# Side-chain substitutions in a minibinder against a putative chitinase

The target was a putative chitinase.

Target sequence: MVTRYENEWQFKQEKWDSLDELMGHSESEPHNEWIEEKARIKKLSWWDKLVGHHGITSDTNVRHIHPIALIGSFTAPRDLITLEMLRAANPAGEEAHHANILPYLNKYALAYKLEQPKAIAHFLSQVGHESQLRVVEEGLRFSARQMKKTYGCRYHNKVNGYNEQTDSCDFGVLRSKLWTETSHYALNAENLASYVYADRMGNGNEASRDGYRYRGRGMLQVTGKSEYQRFTNVHNQRNPSDIQDFVANPDLLVSSTEYGVESAFVFWFTKTGQGGTKLCEVAKTGSVADVTQMVNGGQNGYADRNTRFQALAALMNIN

Starting binder sequence: SVDDIQVAVIEEQLKKGNTDVESIFKIFMDQVALEYGLSPEQYEKGKKKYRKDFLIDYEILKAQ

Backbone model:
Amino acid sequence: MVTRYENEWQFKQEKWDSLDELMGHSESEPHNEWIEEKARIKKLSWWDKLVGHHGITSDTNVRHIHPIALIGSFTAPRDLITLEMLRAANPAGEEAHHANILPYLNKYALAYKLEQPKAIAHFLSQVGHESQLRVVEEGLRFSARQMKKTYGCRYHNKVNGYNEQTDSCDFGVLRSKLWTETSHYALNAENLASYVYADRMGNGNEASRDGYRYRGRGMLQVTGKSEYQRFTNVHNQRNPSDIQDFVANPDLLVSSTEYGVESAFVFWFTKTGQGGTKLCEVAKTGSVADVTQMVNGGQNGYADRNTRFQALAALMNIN
Amino acid sequence: SVDDIQVAVIEEQLKKGNTDVESIFKIFMDQVALEYGLSPEQYEKGKKKYRKDFLIDYEILKAQ
């Protein structure tokens, strides 16, 4: 019975997903997936605060306190981005981490021509909101209820289709296996990612495990096989003396701070909106609302993005 | 979130050696009530709402 119900429901789900995939170059689809990734990043940040606040001792996040990296940062801050700017954009961030990423931020700001003060302020404020300037990989170890809330409906926008009262989709298609096979997916990052990212973003099916293999990594969370391939192509075109294959070696976007940082610049300079407008051009003169719309597909988190931008604007004496 | 409280409470209690699922469920519900200011009516409704997935997460985490 479950198999017959799932197959019939799955057929309808695959039909709708096929239509979305055919429209996969629409400005909305990659943006909605980015919104889902941002929600996961925010939950990870809240989890760290919850653990400390409730006296729970599962702390593992003393990452990158390295005296040599700190020394290196103090010797080279004559470029477009300074430690003071990182403090303004990301006041809760660790100074050792800021020092560690600063050389790469300046290297790639120059290489990708992020040079205008207002555009730099937008870049740092948006990335500060999205990842707190961290180079991380997404965690997909969700509780049974949270995975259903986040992934219960196949669609671009995680929150608009799922009805928690009825466990149904107001729009989009229900991922019924999250209910019929809950124990297989709950608190299991590989199984969940392989399922919910299957056949999307250039990934193969669930059995391929591509959804887990190409999970979000880097400072702006490169997600999906197509985006890893895009980063590979852009990186190699711009760095012919440093050829890489991030599709073959996706962990490099976390194990290498440099590539994790570069991936945010590739996102920034390749992101387009309606009518082919470019994020990097809009950011030269646009408002926080305009830039947020292109990064987020809506205004989610606007207040925090604006607070970070205003702090940078005050420091950098821009409007 | 309620979901983050659920996982945190189960993991903490299991680490302490408590495997009494009813005791752990009560600790979870009491923490939710504190953080969200639940009325007695909301508390009882919450017990029904959260019970099924709580038990699933408990069994998964216990097996680990």

All structures and effects described here were predicted by a structural model and have not been verified by measurement.

## Binder helix 2 and its flanking helices

The first variant combined p.Gln31Met in binder helix 2 with p.Ile56His in helix 3, and its predicted affinity fell below that of the starting design. Neither design could be placed on the target with confidence, so no contact explained the decline, and neither substitution could be blamed individually. The starting design remained the reference, meaning the best design so far and the parent of the next variant.

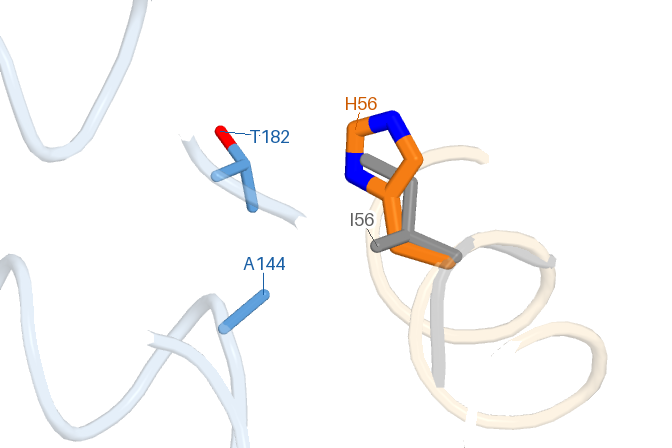
Position 56 in p.Ile56His, with the earlier binder overlaid on the new pose, showing the old side chain in gray, the new one in orange and target Ala144 and Thr182 in blue. Here and below, any dashes link polar atoms that lie close in one sampled model; the discussion ignores those that don't recur across predictions.

The pair p.Gln31Lys and p.Leu34Lys, both in helix 2, was a predicted improvement on the reference. The binder now adopted a defined position on the target, although neither lysine made a persistent contact there. Replacing an amide and a hydrophobic side chain with charged ones may have favored an orientation that left this surface in water, but their contributions were not separated. Both lysines were carried forward.

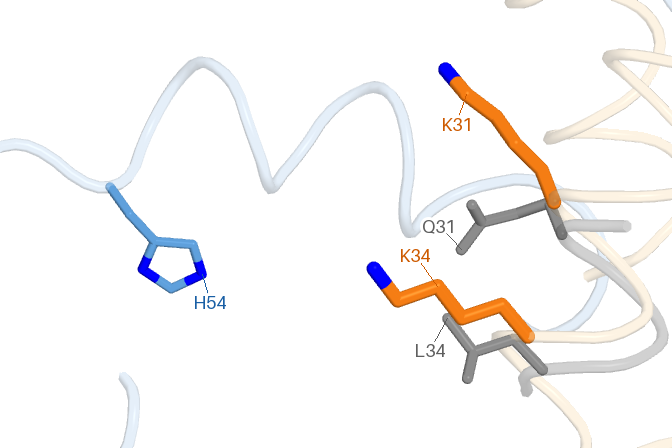
The p.Gln31Lys and p.Leu34Lys substitutions, drawn with target His54.

In helix 1, p.Glu11Tyr disfavored binding in the model. Binder Glu11 had formed a salt bridge with target Arg141, whereas the tyrosine variant had no reliable placement. A neutral aromatic ring cannot reproduce that charge pairing, which may have helped orient the binder at this stage. Glu11 was retained.

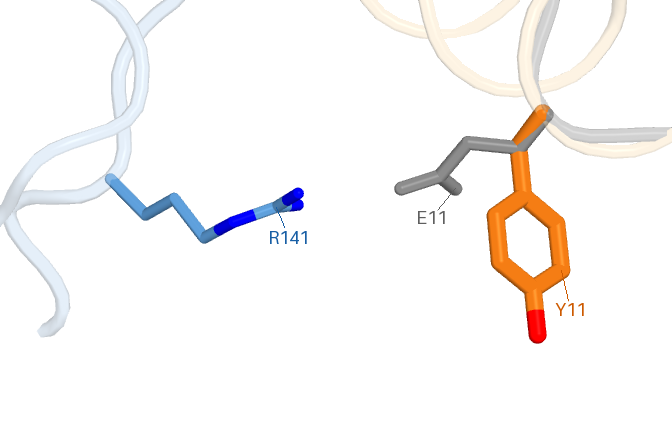
The p.Glu11Tyr variant laid onto the earlier design's pose, with target Arg141.

Predicted affinity rose with p.Val21Phe in helix 2. Neither the valine nor the phenylalanine engaged the target consistently, and packing between binder Val7 and target Leu187 was lost, so the contacts did not account for the gain. The larger ring may instead have improved packing within the binder. This variant became the reference.

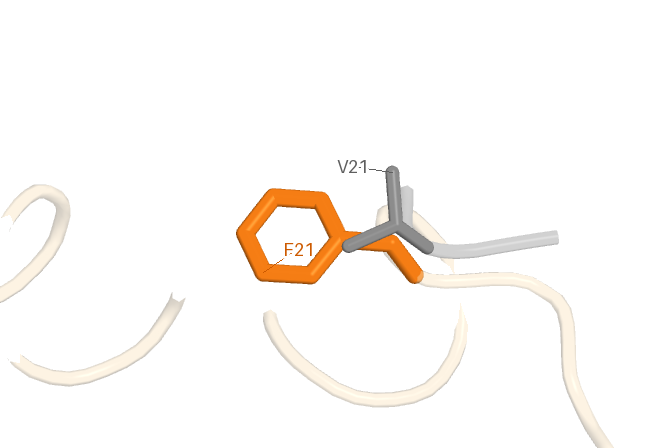
The p.Val21Phe substitution, with no target residue near enough to draw.

## The binder's N-terminal segment and helix 3

Combining p.Asp3Asn in the N-terminal loop with p.Tyr50Phe in helix 3 gave essentially no change from the reference in computed binding. Binder Asp3 had lain against target Arg145 and Gln146 and formed salt bridges with Arg145 and Lys149. In a shifted pose, the neutral Asn3 stayed against Gln146 and hydrogen-bonded to target Ser143. Binder Phe50 rested on Arg145 as the tyrosine had, and binder Lys49 gained contact with target Glu164. The new interactions may have offset the lost charge pairs, and neither substitution was kept.

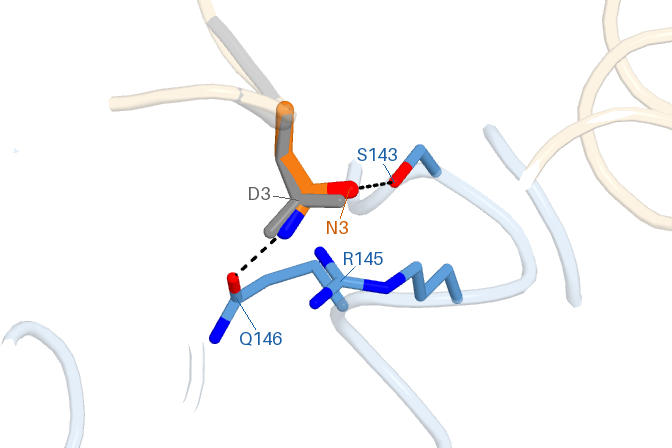
The p.Asp3Asn substitution with target Ser143, Arg145 and Gln146, the earlier binder overlaid on the new pose.

Near the end of helix 3, p.Leu61Phe was predicted to disfavor binding. Both side chains packed against target Leu187, but the binder moved. Its Lys49 reached target Glu164, while its Glu11 lost the salt bridge to target Arg141 and its Ile60 left target Ser183. The bulkier ring seemed to preserve the local hydrophobic contact at a cost elsewhere, and Leu61 was retained.

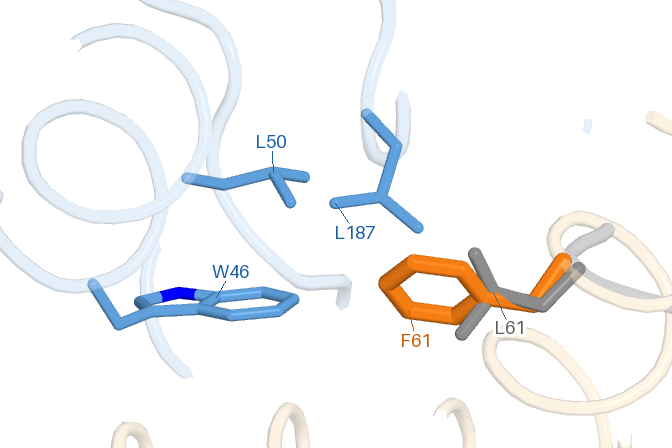
The p.Leu61Phe substitution with target Trp46, Leu50 and Leu187, the earlier binder overlaid on the new pose.

For p.Ile5Leu in helix 1, predicted affinity went up. Neither isomer held a stable contact with the target, but the pose adjusted. Binder Asp4 gained hydrogen bonds to the backbone and side chain of target Ser143, and binder Lys49 gained one to the backbone of target Glu164. These apparently outweighed the loss of the salt bridge from binder Asp3 to target Arg145 and of packing between binder Ile60 and target Ser183. Leucine generally suits a helix better than the β-branched isoleucine and may have helped position the adjoining loop. The substitution was carried forward.

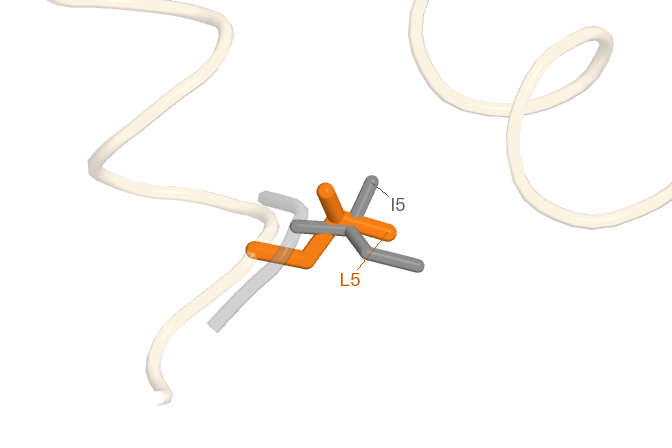
The p.Ile5Leu substitution, with the earlier binder overlaid on the new pose and no target residue near enough to draw.

Together, p.Gln42Asn and p.Ile60Arg in helix 3 produced a large predicted regression from the reference. Binder Gln42 had no regular partner on the target, whereas Ile60 had rested on target Ala186 and Leu187. The variant could no longer be docked with confidence. A long, charged arginine was plausibly a poor match for that small nonpolar patch, although asparagine's low helix propensity could also have contributed. Both substitutions were discarded.

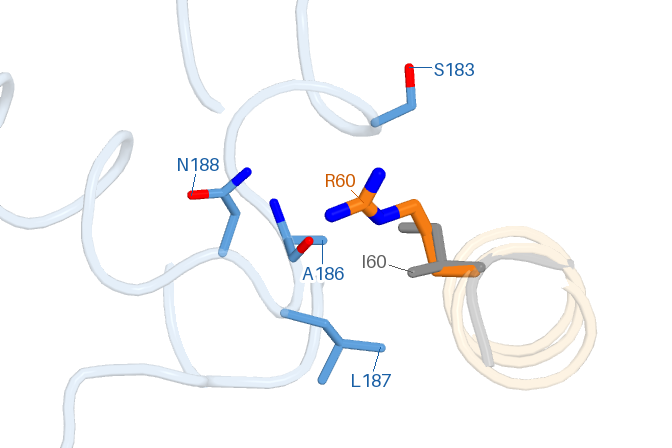
The p.Ile60Arg substitution laid onto the earlier design's pose, with target Ser183, Ala186, Leu187 and Asn188.

In the same helix, p.Tyr50Asp with p.Leu61Phe strongly disfavored modelled binding. Binder Asp50 formed a salt bridge with target Arg145 in place of the tyrosine's packing, and Phe61 still met target Leu187, but the binder took up a different pose. Because p.Leu61Phe had already been unfavorable in an earlier background, the loss could not be assigned to the aspartate alone. The result nevertheless suggested that a new charge pair need not compensate for the broad surface of an aromatic ring. The reference was unchanged.

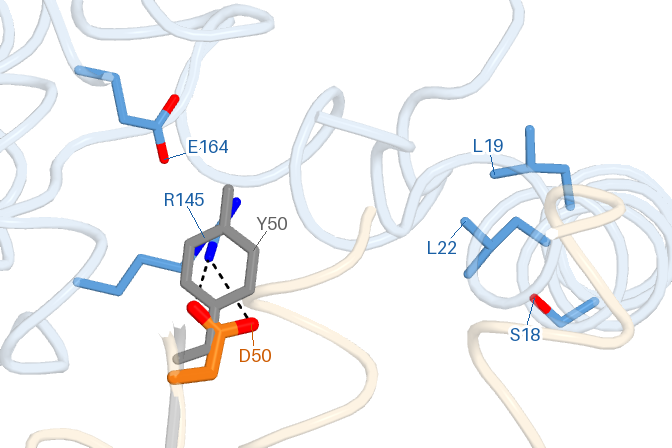
The p.Tyr50Asp substitution, drawn with target Ser18, Leu19, Leu22, Arg145 and Glu164.

## Along binder helix 1

Predicted affinity stayed about the same with p.Glu12Lys. The pose shifted, but neither the glutamate nor the lysine interacted steadily with the target. Tolerance of a full charge reversal was consistent with a side chain facing solvent, unlike its neighbor Glu11 in the earlier pose. The substitution was not adopted.

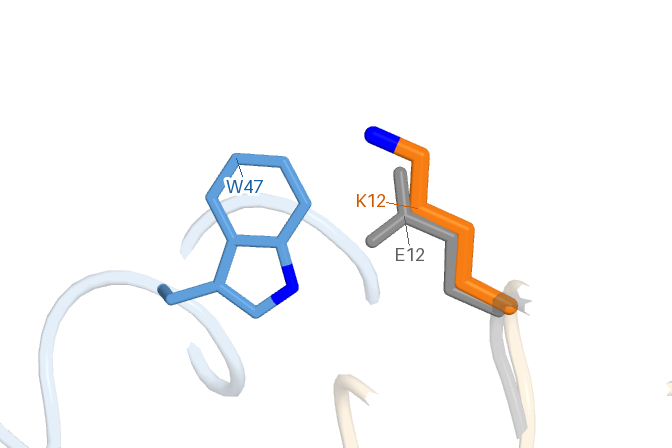
The p.Glu12Lys substitution with target Trp47, the earlier binder overlaid on the new pose.

Further along the helix, p.Leu14Phe improved on the reference in predicted binding. Position 14 had no lasting target contact before or after the change. As the binder shifted, however, its Gln6 came to lie against target Ser143 and hydrogen-bond to it, while its Val7 lost contact with that serine. The phenylalanine probably acted indirectly, perhaps by altering how the helices sat together and so presenting a polar partner to the serine. This variant became the reference.

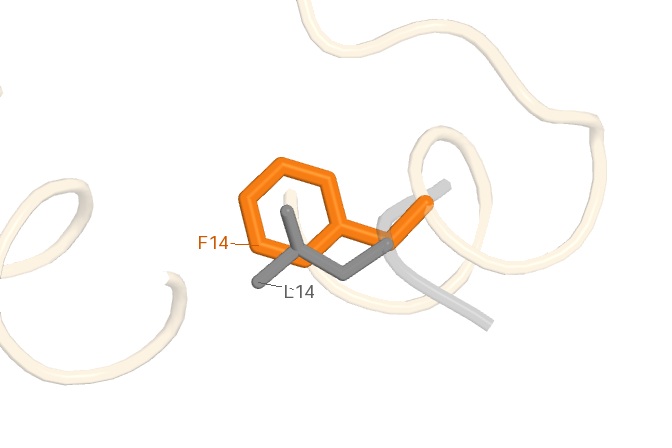
The p.Leu14Phe substitution, with no target residue near enough to draw.

## Side chains facing target Glu164

In helix 3, p.Lys49His was computed to disfavor binding. Binder Lys49 had packed against target Glu164, hydrogen-bonded to its backbone and formed a salt bridge with target Asp167. In the shifted pose, His49 only grazed target Arg145 and Glu164. Histidine is shorter and mostly uncharged at neutral pH, so it probably lacked both the reach and the charge suited to this acidic loop. Lys49 was retained.

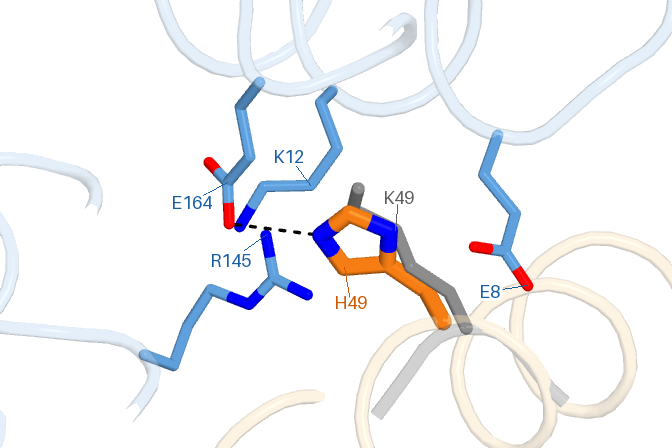
The p.Lys49His substitution with target Glu8, Lys12, Arg145 and Glu164, the earlier binder overlaid on the new pose.

With p.Tyr36Lys in helix 2, predicted affinity declined. Binder Tyr36 had hydrogen-bonded to target Arg145 and Glu164, whereas the lysine found no stable partner and the pose moved. A tyrosine hydroxyl can both donate and accept hydrogen bonds, which suits a site beside opposite charges. Lysine might have complemented the glutamate but was probably repelled by the arginine. Tyr36 was kept.

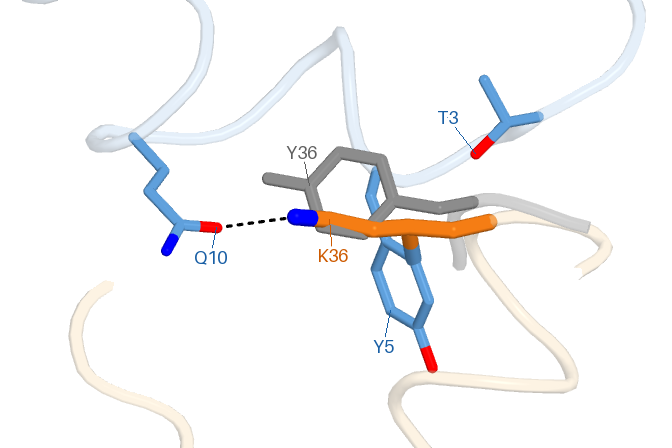
The p.Tyr36Lys substitution with target Thr3, Tyr5 and Gln10, the earlier binder overlaid on the new pose.

## The surface around target Ser143

The helix 1 substitution p.Gln6Glu was a large regression from the reference in the model. Binder Gln6 had hydrogen-bonded to target Ser143 and packed against it and Arg145, but Glu6 made only marginal contact with the serine. The pose shifted, and binder Asp4 lost its hydrogen bonds and packing with Ser143. New contacts did not compensate, even though they included salt bridges from binder Asp3 to target Arg145 and from binder Lys49 to target Glu164. Since the two side chains are similar in size, the likely causes were loss of the amide donor and added negative charge near the binder's aspartates. Gln6 was retained.

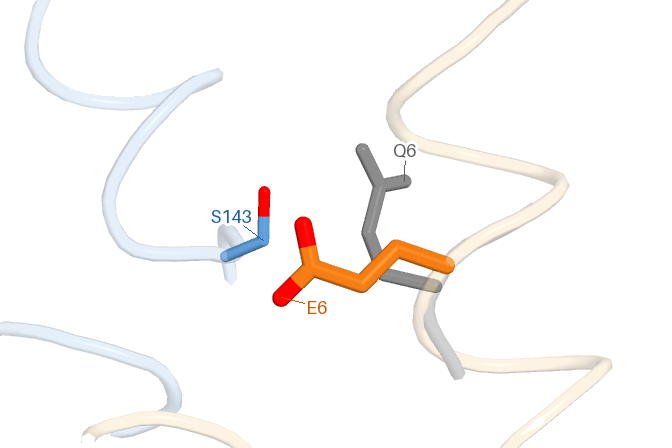
The p.Gln6Glu substitution with target Ser143, the earlier binder overlaid on the new pose.

Pairing p.Asp4Glu in the N-terminal loop with p.Asp53Gln in helix 3 strongly disfavored predicted binding. Binder Asp4 had hydrogen-bonded to target Ser143 and lain against it and Gln146, whereas Glu4 held no consistent contact in the different pose that resulted. Binder Asp53 had touched target Ala144 and formed a salt bridge with Lys148, but the neutral Gln53 rested on target Arg145 instead. Either the extra length at position 4 or the lost charge at position 53 could have displaced the binder, and neither substitution was kept.

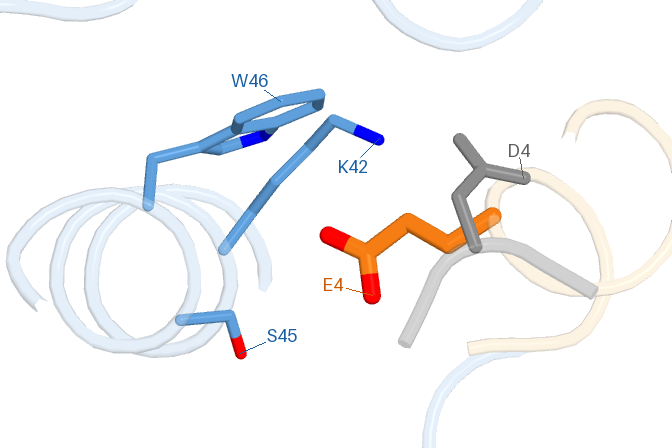
The p.Asp4Glu substitution with target Lys42, Ser45 and Trp46, the earlier binder overlaid on the new pose.

When p.Asp4Glu was combined with p.Ile56Lys in helix 3, predicted affinity fell sharply. The binder again adopted a different pose in which Glu4 lacked a steady partner. Binder Ile56 had packed against target Thr182 and Ser183, while Lys56 kept only Thr182. The recurrence suggested that the bonds to target Ser143 depended on the shorter aspartate, but p.Asp4Glu was never examined alone, and the lysine could have contributed. The reference was retained.

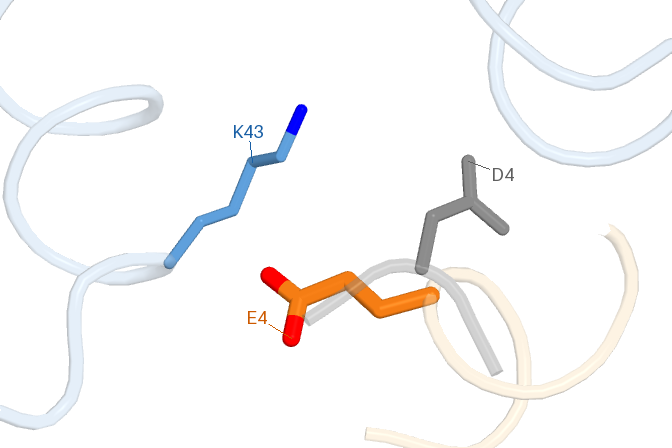
The p.Asp4Glu substitution with target Lys43, the earlier binder overlaid on the new pose.

## The interface as a whole

The best design overall carried p.Ile5Leu, p.Leu14Phe, p.Val21Phe, p.Gln31Lys and p.Leu34Lys. Its predicted binding was far better than that of the starting design, and its interface was modelled with confidence.

Final binder sequence: SVDDLQVAVIEEQFKKGNTDFESIFKIFMDKVAKEYGLSPEQYEKGKKKYRKDFLIDYEILKAQ

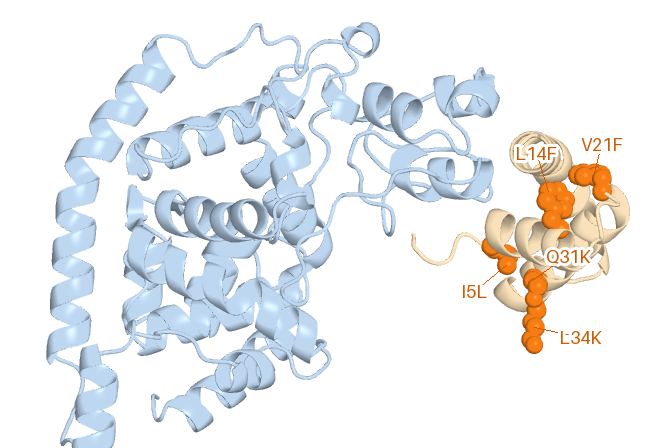
The whole final complex, with the target in pale blue, the binder in pale orange and the side chains that differ from the start as orange spheres.

None of the retained substitutions made a steady target contact. The predictions thus favored leucine at binder position 5, phenylalanine at 14 and 21, and the lysine pair at 31 and 34, probably for their influence on how other residues met the target.

In the polar part of the interface, the predictions favored a short carboxylate at binder position 4 and a neutral amide at 6, both bonded to target Ser143. Binder Tyr36 and Tyr50 engaged target Arg145 and Glu164, and the long, cationic Lys49 reached target Glu164 and Asp167. Binder Glu35 and Asp53 paired with target Arg145 and Lys148, respectively, while binder Asp57 bonded to the backbone of target Ala144 and binder Gln64 to target Arg141. Positions 35, 57 and 64 were never varied, so their preferences remained untested.

Against target Thr182, Ser183, Ala186 and Leu187, the predictions favored the aliphatic binder residues Ile56, Ile60 and Leu61. Single substitutions argued against glutamate at binder position 6, tyrosine at 11, lysine at 36, histidine at 49 and phenylalanine at 61. Paired substitutions argued, less conclusively, against lengthening Asp4, neutralizing Asp53, replacing the ring at 50 with aspartate, or placing positive charge at 56 or 60. Overall, the predictions favored preserving this arrangement of hydrogen bonds and packing over gaining a salt bridge at its expense.